The target is the putative N-acetyltransferase YafP, from bacteria.

Target sequence: MKLRNYQSSDVQEIAQLFYDTIHTVNLKDYTQEQVDAWATGHIDLEAWDQSFLDHHSVVVVEDDKIIGFGDMDKTGYLDRLFVHKDHQGRGVATMICDALEAPISGPLTTHASITARPFFEKRGYHVVKQQQVVRRGVYLTNFVMKKEVS

Starting minibinder sequence: MTLEELRRYAEEAKAELKAAWKRRPETKFRKLYEMMYDLVDMYEEGHSPEAVLKVFEEVSELYGDVDPALVARLHERLVALVRR

Co-folded model of the target and the binder:
Amino acid sequence: MKLRNYQSSDVQEIAQLFYDTIHTVNLKDYTQEQVDAWATGHIDLEAWDQSFLDHHSVVVVEDDKIIGFGDMDKTGYLDRLFVHKDHQGRGVATMICDALEAPISGPLTTHASITARPFFEKRGYHVVKQQQVVRRGVYLTNFVMKKEVS
Amino acid sequence: MTLEELRRYAEEAKAELKAAWKRRPETKFRKLYEMMYDLVDMYEEGHSPEAVLKVFEEVSELYGDVDPALVARLHERLVALVRR
Repeated sequence: MKLRNYQSSDVQEIAQLFYDTIHTVNLKDYTQEQVDAWATGHIDLEAWDQSFLDHHSVVVVEDDKIIGFGDMDKTGYLDRLFVHKDHQGRGVATMICDALEAPISGPLTTHASITARPFFEKRGYHVVKQQQVVRRGVYLTNFVMKKEVS
Repeated sequence: MTLEELRRYAEEAKAELKAAWKRRPETKFRKLYEMMYDLVDMYEEGHSPEAVLKVFEEVSELYGDVDPALVARLHERLVALVRR
């Protein structure tokens, strides 16, 4: 598997990966109502493409398919991190985070799902606060997490 | 508030948020932009105008500090529609 930079032609495949992962992997920690509100299957692809182009954004590819993606904005905020449901536990998220974190000299932050929190803890992030976010009137728990870079 | 009024509000709000985002491409603008789709979808699904306003206020509590003046103006306009 190989890591490369995001390109605009990736956005539709990424949106499908986002939907599929949330509706399978995240369902172990969230209710059906919560995953339906989080990932509706309708994404503004133009806006997503622009956000990835504005961020440091990478994909992991295997057999000409995207199996993971992530992006970090210029403030050191890790915005998105998703691994294909059939490629969990293969080090894909580690590869992405290593690439995104490496150039950052300041603090790293993210809003981690219940599902992702243990992964970020192993990477040296600690929980700053638990919060509720609302999507379509449905509340989901996530965690504000921070990693100091020395 | 009618569905057509909320849709027009959401399109106008999205345009203002996109312009702000172009000047400062911060993640919080994208979150506020995405909220506008949620507000319209909720109302189409039968949620009350008050439920729509509550979601705007809660999402703004999380992300509105990116541009408090813009969010205050968008809030004021939504309140006016809800309270007609």

All structures and binding outcomes described here are computed, and none has been measured.

## Variant 1: p.Lys22Arg and p.Phe29Leu

Together, p.Lys22Arg and p.Phe29Leu in the binder are expected to raise affinity for the target. The first keeps a positive charge on helix 1, and the second trades an aromatic ring on helix 2 for a smaller aliphatic group. Neither position has a stable contact with the target before or after, so the contacts do not explain the gain, and neither mutation can be credited alone. Both enter the template, the best design so far, on which each new variant is built.

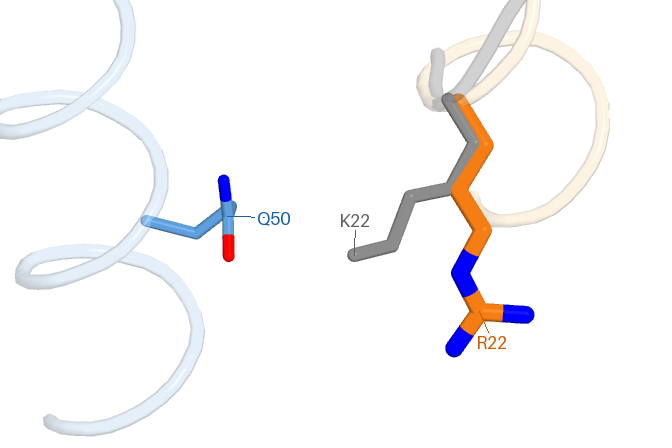
The p.Lys22Arg site, with the old side chain in gray, the new one in orange and target Gln50 in blue. Throughout, dashed lines are the polar contacts of just the one model drawn; a bond that most other predictions lack is treated as absent in the text.

## Variant 2: p.Asp41Glu

The p.Asp41Glu variant's predicted affinity seems far lower than the template's. Binder Asp41, on helix 2, lies against target Arg136 and forms a salt bridge with it. Glutamate carries the same charge one methylene farther out and keeps both interactions, so the contacts leave this large loss unexplained. The template retains Asp41.

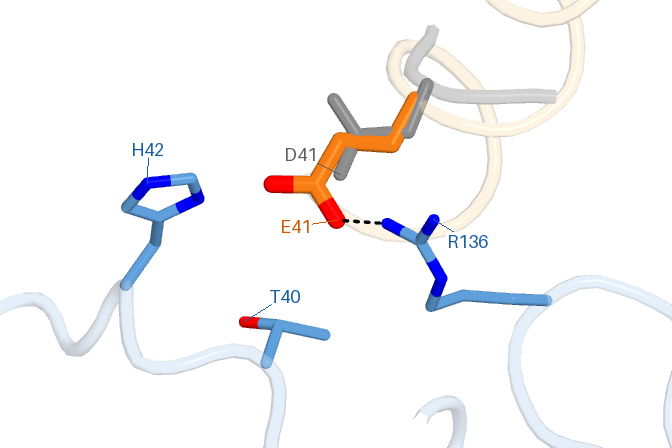
The p.Asp41Glu site with target Thr40, His42 and Arg136.

## Variant 3: p.Tyr33Met

By the model's reckoning, the p.Tyr33Met variant is a much weaker binder than the template. On helix 2, Tyr33 hydrogen-bonds to target Asp44 and rests against target Ala47, whereas methionine finds no lasting partner. Elsewhere, binder Trp21 picks up target Gln50, and binder Asp41 loses its packing against target Arg136. The likely problem is that methionine offers neither a hydroxyl for the carboxylate nor a rigid ring to cover the alanine. Tyr33 stays.

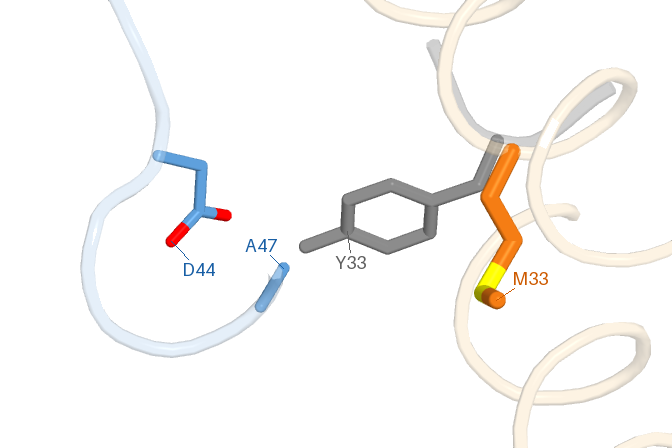
The p.Tyr33Met site with target Asp44 and Ala47.

## Variant 4: p.Lys54Arg

The binder with p.Lys54Arg is predicted to be a hit comparable to the template. Lys54, on helix 3, only grazes target Tyr139, and arginine makes no persistent contact. Exchanging one long cation for another at the fringe of the interface apparently matters little, and the mutation is not kept.

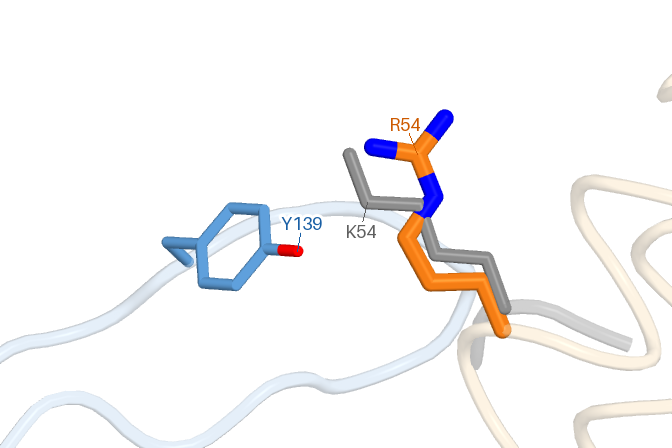
The p.Lys54Arg site with target Tyr139.

## Variant 5: p.Leu62Met

In terms of modelled binding, p.Leu62Met is neither a gain nor a loss relative to the template. Leu62, on helix 3, sits against Val133 in a target strand. Methionine preserves that hydrophobic contact and also reaches target Gln131, but the extra reach brings no evident benefit. The template keeps leucine.

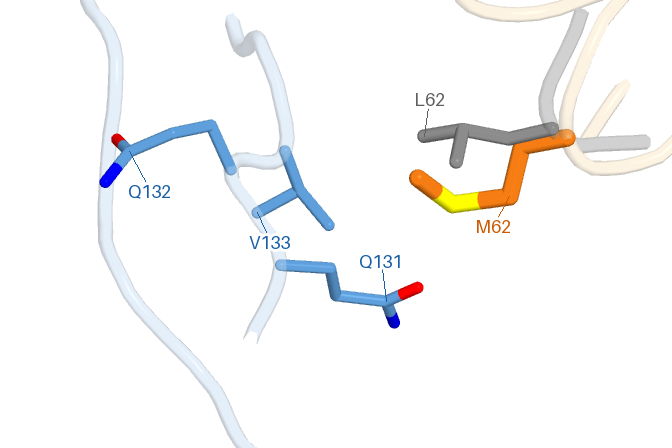
The p.Leu62Met site with target Gln131, Gln132 and Val133.

## Variant 6: p.Trp21Lys

The mutation p.Trp21Lys is expected to lower affinity for the target sharply. In the template, Trp21 on helix 1 leans against Ser51 in a target helix, while lysine merely brushes target Ala47. A thin, flexible, charged chain is probably a poor substitute for the broad face of an indole on this surface. Trp21 is retained.

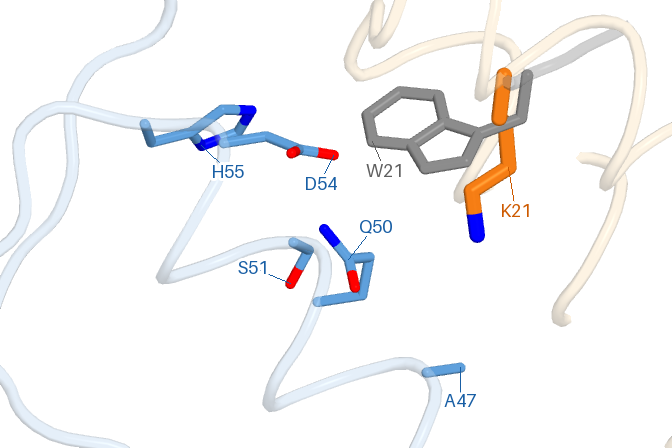
The p.Trp21Lys site with target Ala47, Gln50, Ser51, Asp54 and His55.

## Variant 7: p.Leu62Gln

The computed affinity of the p.Leu62Gln variant appears lower than the template's. Leucine's packing against target Val133 gives way to glancing contacts with target His111, Gln131, Gln132 and Val133. Binder Trp21 gains a contact with target Gln50, and binder Lys31 a salt bridge to target Asp79, without making up the difference. Since the similarly sized methionine is tolerated, glutamine's polar amide is the likely liability beside a valine. The mutation is dropped.

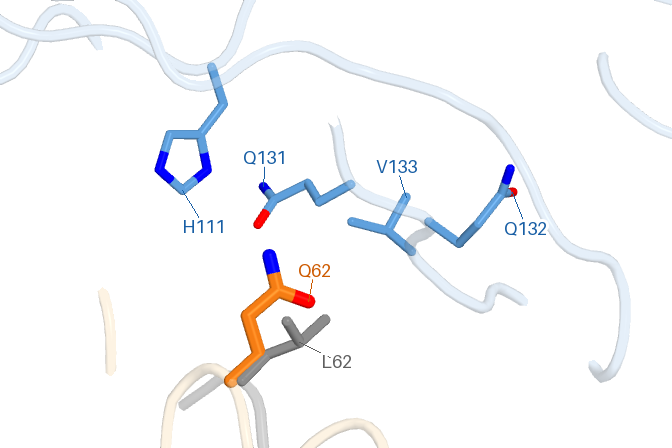
The p.Leu62Gln site with target His111, Gln131, Gln132 and Val133.

## Variant 8: p.Pro25Gly

The model rates the p.Pro25Gly variant a far weaker binder than the template. Pro25, in the loop between helices 1 and 2, nestles against target Asp54, whereas glycine only skims target His55, Asp73 and Lys74. Target Asp79 gains packing from binder Thr27 and a salt bridge from binder Lys31, but these do not compensate. Proline supplies both a packing surface and a constrained backbone, and losing either could account for the drop. Pro25 remains.

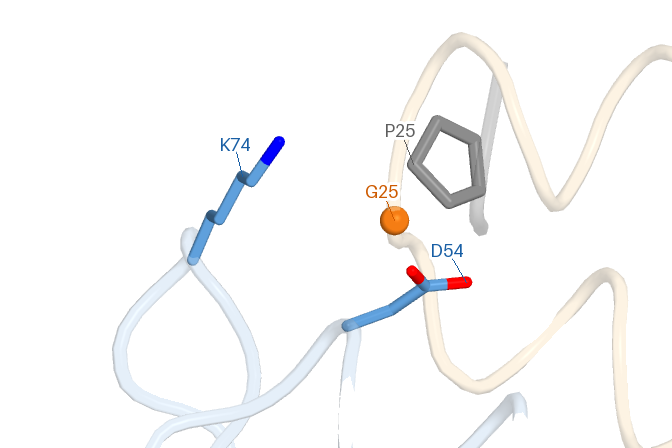
The p.Pro25Gly site with target Asp54 and Lys74.

## Variant 9: p.Leu62Ile

With p.Leu62Ile, the binder is predicted to be about as good a hit as the template. Isoleucine meets target Val133 as leucine does, and binder Lys31 gains a salt bridge to target Asp79. Taken with methionine and glutamine, this suggests that hydrophobic character matters more here than exact shape. The template is unchanged.

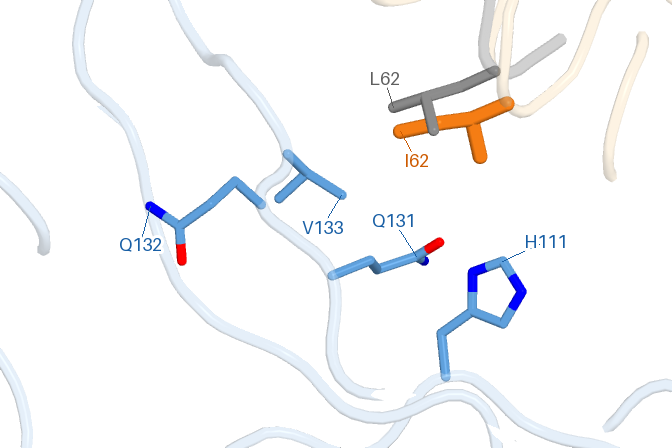
The p.Leu62Ile site with target His111, Gln131, Gln132 and Val133.

## Variant 10: p.Val55Glu

For predicted binding, p.Val55Glu is an improvement over the template. Val55, on helix 3, contacts target Val134. Glutamate keeps that contact, extends along target Arg136 and hydrogen-bonds to the backbone of target Arg136 and Gly137.

A carboxylate is a good acceptor for the exposed amides of a loop, and the methylenes behind it can still pack. These additions plausibly outweigh two losses: the hydrogen bond from binder Thr27 to target Asp73, and the contact of binder Met42 with target Gly137. Glu55 joins the template.

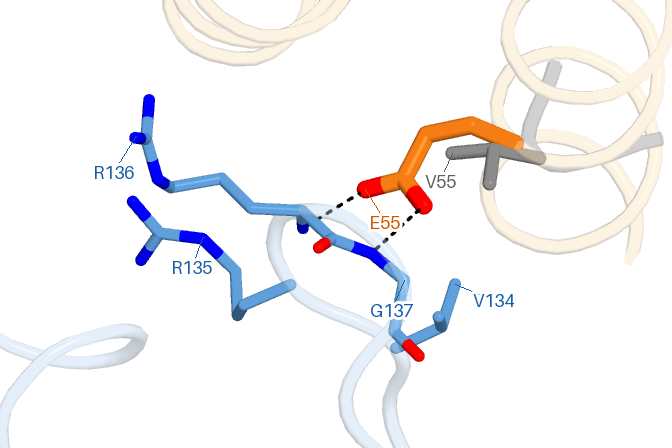
The p.Val55Glu site with target Val134, Arg135, Arg136 and Gly137.

## Variant 11: p.Tyr33Arg and p.Asp38Tyr

Combining p.Tyr33Arg and p.Asp38Tyr, both on helix 2, is expected to lower affinity greatly. Arg33 gives up the tyrosine's hydrogen bond to target Asp44 and makes only marginal contact with target Ala47 and Gln50. Tyr38 replaces a salt bridge to target Arg135 with a hydrogen bond and packing, while still lying against target Arg136. Meanwhile, binder Trp21 shifts from target Ala47 to Gln50 and Asp54, and binder Thr27 regains its bond to target Asp73.

Losing Tyr33 is a reasonable suspect given p.Tyr33Met, but removing an acid beside two arginines could also be costly, and the effects cannot be separated. Neither mutation is kept.

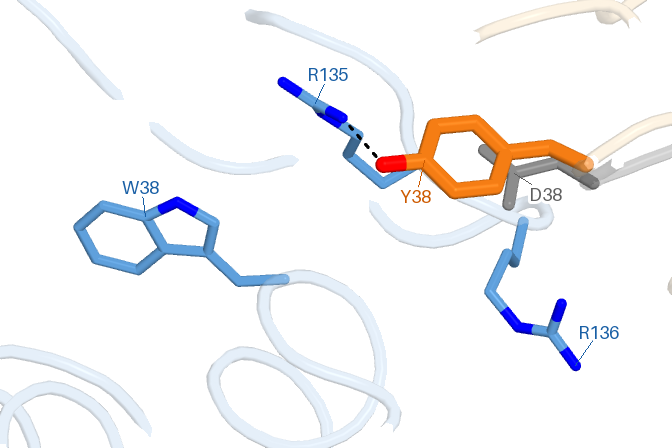
The p.Asp38Tyr site with target Trp38, Arg135 and Arg136.

## Variant 12: p.Asp41Glu with Glu55 present

On the current template, p.Asp41Glu seemingly leaves predicted affinity about the same. Glutamate holds the salt bridge to target Arg136 but loses the aspartate's packing against it. This same mutation is very damaging in variant 2, and the two templates differ only at position 55. Perhaps the hold of binder Glu55 on that target loop makes position 41 less critical. Asp41 stays.

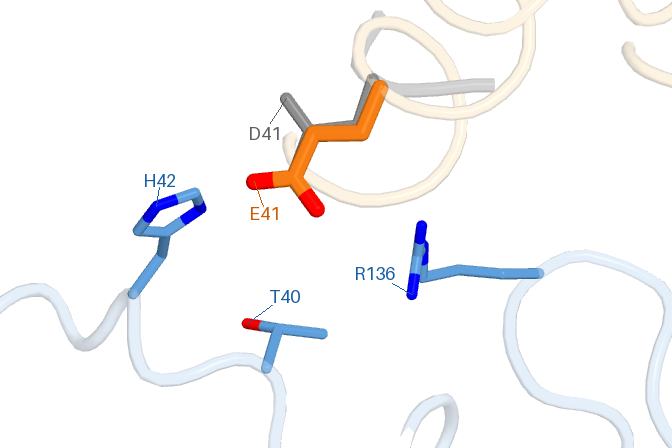
The p.Asp41Glu site with target Thr40, His42 and Arg136.

## Variant 13: p.Glu34Arg

According to the model, the p.Glu34Arg variant is a stronger binder than the template. Glu34, on helix 2, hydrogen-bonds to target Trp48. Arginine instead lies against target Arg135, bringing two positive charges close. Arginines can stack despite their charge, particularly with an acid nearby, and binder Asp38 may play that part.

Farther away, binder Pro25 and Thr27 gain backbone hydrogen bonds to target His55 and Asp73 respectively, and binder Glu26 settles against target Thr75. Binder Asp41 and Glu45 lose their salt bridges to target Arg136. The gain may therefore reflect a broader reseating of the binder as much as the new arginine contact. Arg34 is carried forward.

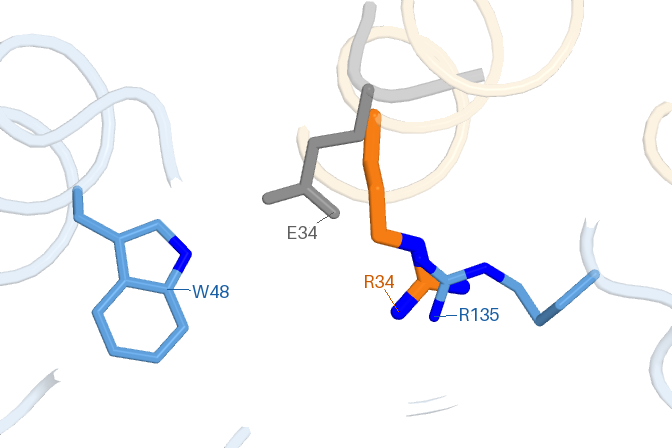
The p.Glu34Arg site with target Trp48 and Arg135.

## Variant 14: p.Leu62Ser and p.Tyr63His

The binder with p.Leu62Ser and p.Tyr63His is computed to be a much weaker hit than the template. On helix 3, Ser62 loses the packing against target Val133 and scarcely reaches target Gln132, while His63 loses the tyrosine's faint contacts with target His111 and Val133. Target Arg135 also loses its packing with binder Arg34 and its salt bridge with binder Asp38, although binder Asp41 and Glu45 pair with target Arg136 again.

A penalty for a small polar residue at position 62 would fit the earlier substitutions, but this variant does not isolate it. Both mutations are discarded.

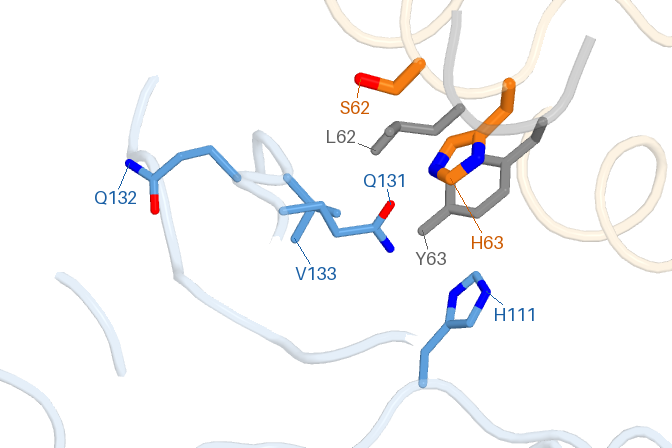
The p.Leu62Ser and p.Tyr63His sites with target His111, Gln131, Gln132 and Val133.

## Variant 15: p.Tyr63Asn

In terms of expected binding, p.Tyr63Asn is level with the template. Asparagine drops the tyrosine's light contacts with target His111 and Val133. Binder Lys31 gains a hydrogen bond to target Tyr77, and binder Asp41 stops packing against target Arg136. The ring at position 63 thus looks dispensable, which points toward Ser62 as the trouble in variant 14, though histidine need not behave like asparagine. The template keeps Tyr63.

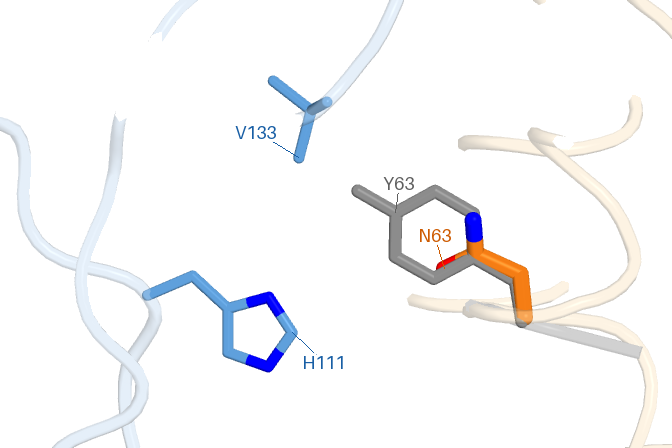
The p.Tyr63Asn site with target His111 and Val133.

## Variant 16: p.Pro25Asn

Introducing p.Pro25Asn is expected to lower affinity for the target. Asparagine still rests against target Asp54 and hydrogen-bonds to its backbone, but the proline's backbone bond to target His55 disappears. The neighbours loosen too: binder Glu26 leaves target Thr75, and binder Thr27 loses its backbone bond to target Asp73 and its packing against target Asp79. Restored salt bridges from binder Asp41 and Glu45 to target Arg136 do not offset this. Together with the glycine result, this suggests that proline helps by holding the loop in shape. Pro25 is kept.

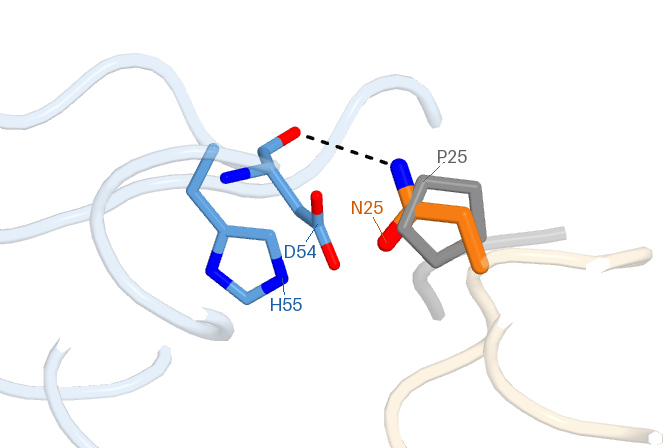
The p.Pro25Asn site with target Asp54 and His55.

## The final design

The best design is variant 13, which carries p.Lys22Arg, p.Phe29Leu, p.Glu34Arg and p.Val55Glu. It is predicted to bind far better than the starting design, and its interface is modelled with confidence.

Final sequence: MTLEELRRYAEEAKAELKAAWRRRPETKLRKLYRMMYDLVDMYEEGHSPEAVLKEFEEVSELYGDVDPALVARLHERLVALVRR

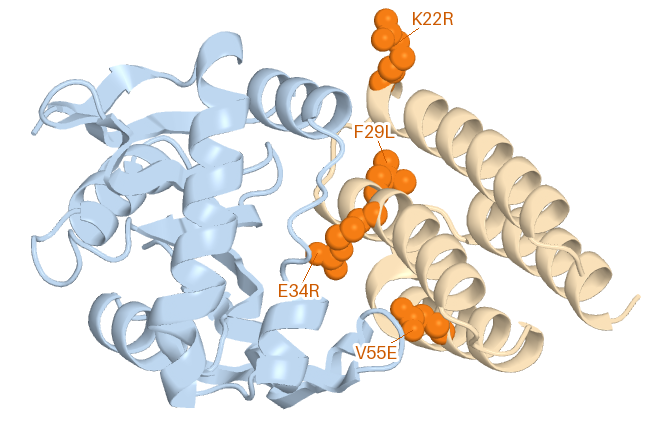
The final complex, with the target in pale blue, the binder in pale orange and the side chains that differ from the start as orange spheres.

## What YafP wants from a binder

Along the target's stretch from Asp44 to His55, the predictions favor rings on the binder: tryptophan at 21 against target Ser51, proline at 25 against target Asp54, and tyrosine at 33 spanning target Asp44 and Ala47. Binder Tyr37 also bonds to target Asp44, binder Thr27 and Arg30 engage target Asp73 and Asp79, and binder Glu58 bonds to target Tyr139, although no variant tests these four positions.

From target Val133 to Gly137, the predictions favor a sizeable hydrophobic residue at binder position 62, with leucine, isoleucine and methionine about equal, and a glutamate at 55 that can both pack and accept backbone hydrogen bonds. Binder Asp38 pairs with target Arg135 and Arg136 in the final model. Simple charge matching is an unreliable guide, however, since arginine is preferred to glutamate at binder position 34, and extra salt bridges appear in several variants predicted to bind more weakly.

The predictions argue against flexible replacements for binder Trp21, Pro25 or Tyr33, and against a polar side chain at 62. Binder positions 54 and 63 tolerate the single substitutions tried, while the effect of glutamate at 41 depends on the template, so even a conservative mutation deserves a fresh look when the surrounding design changes.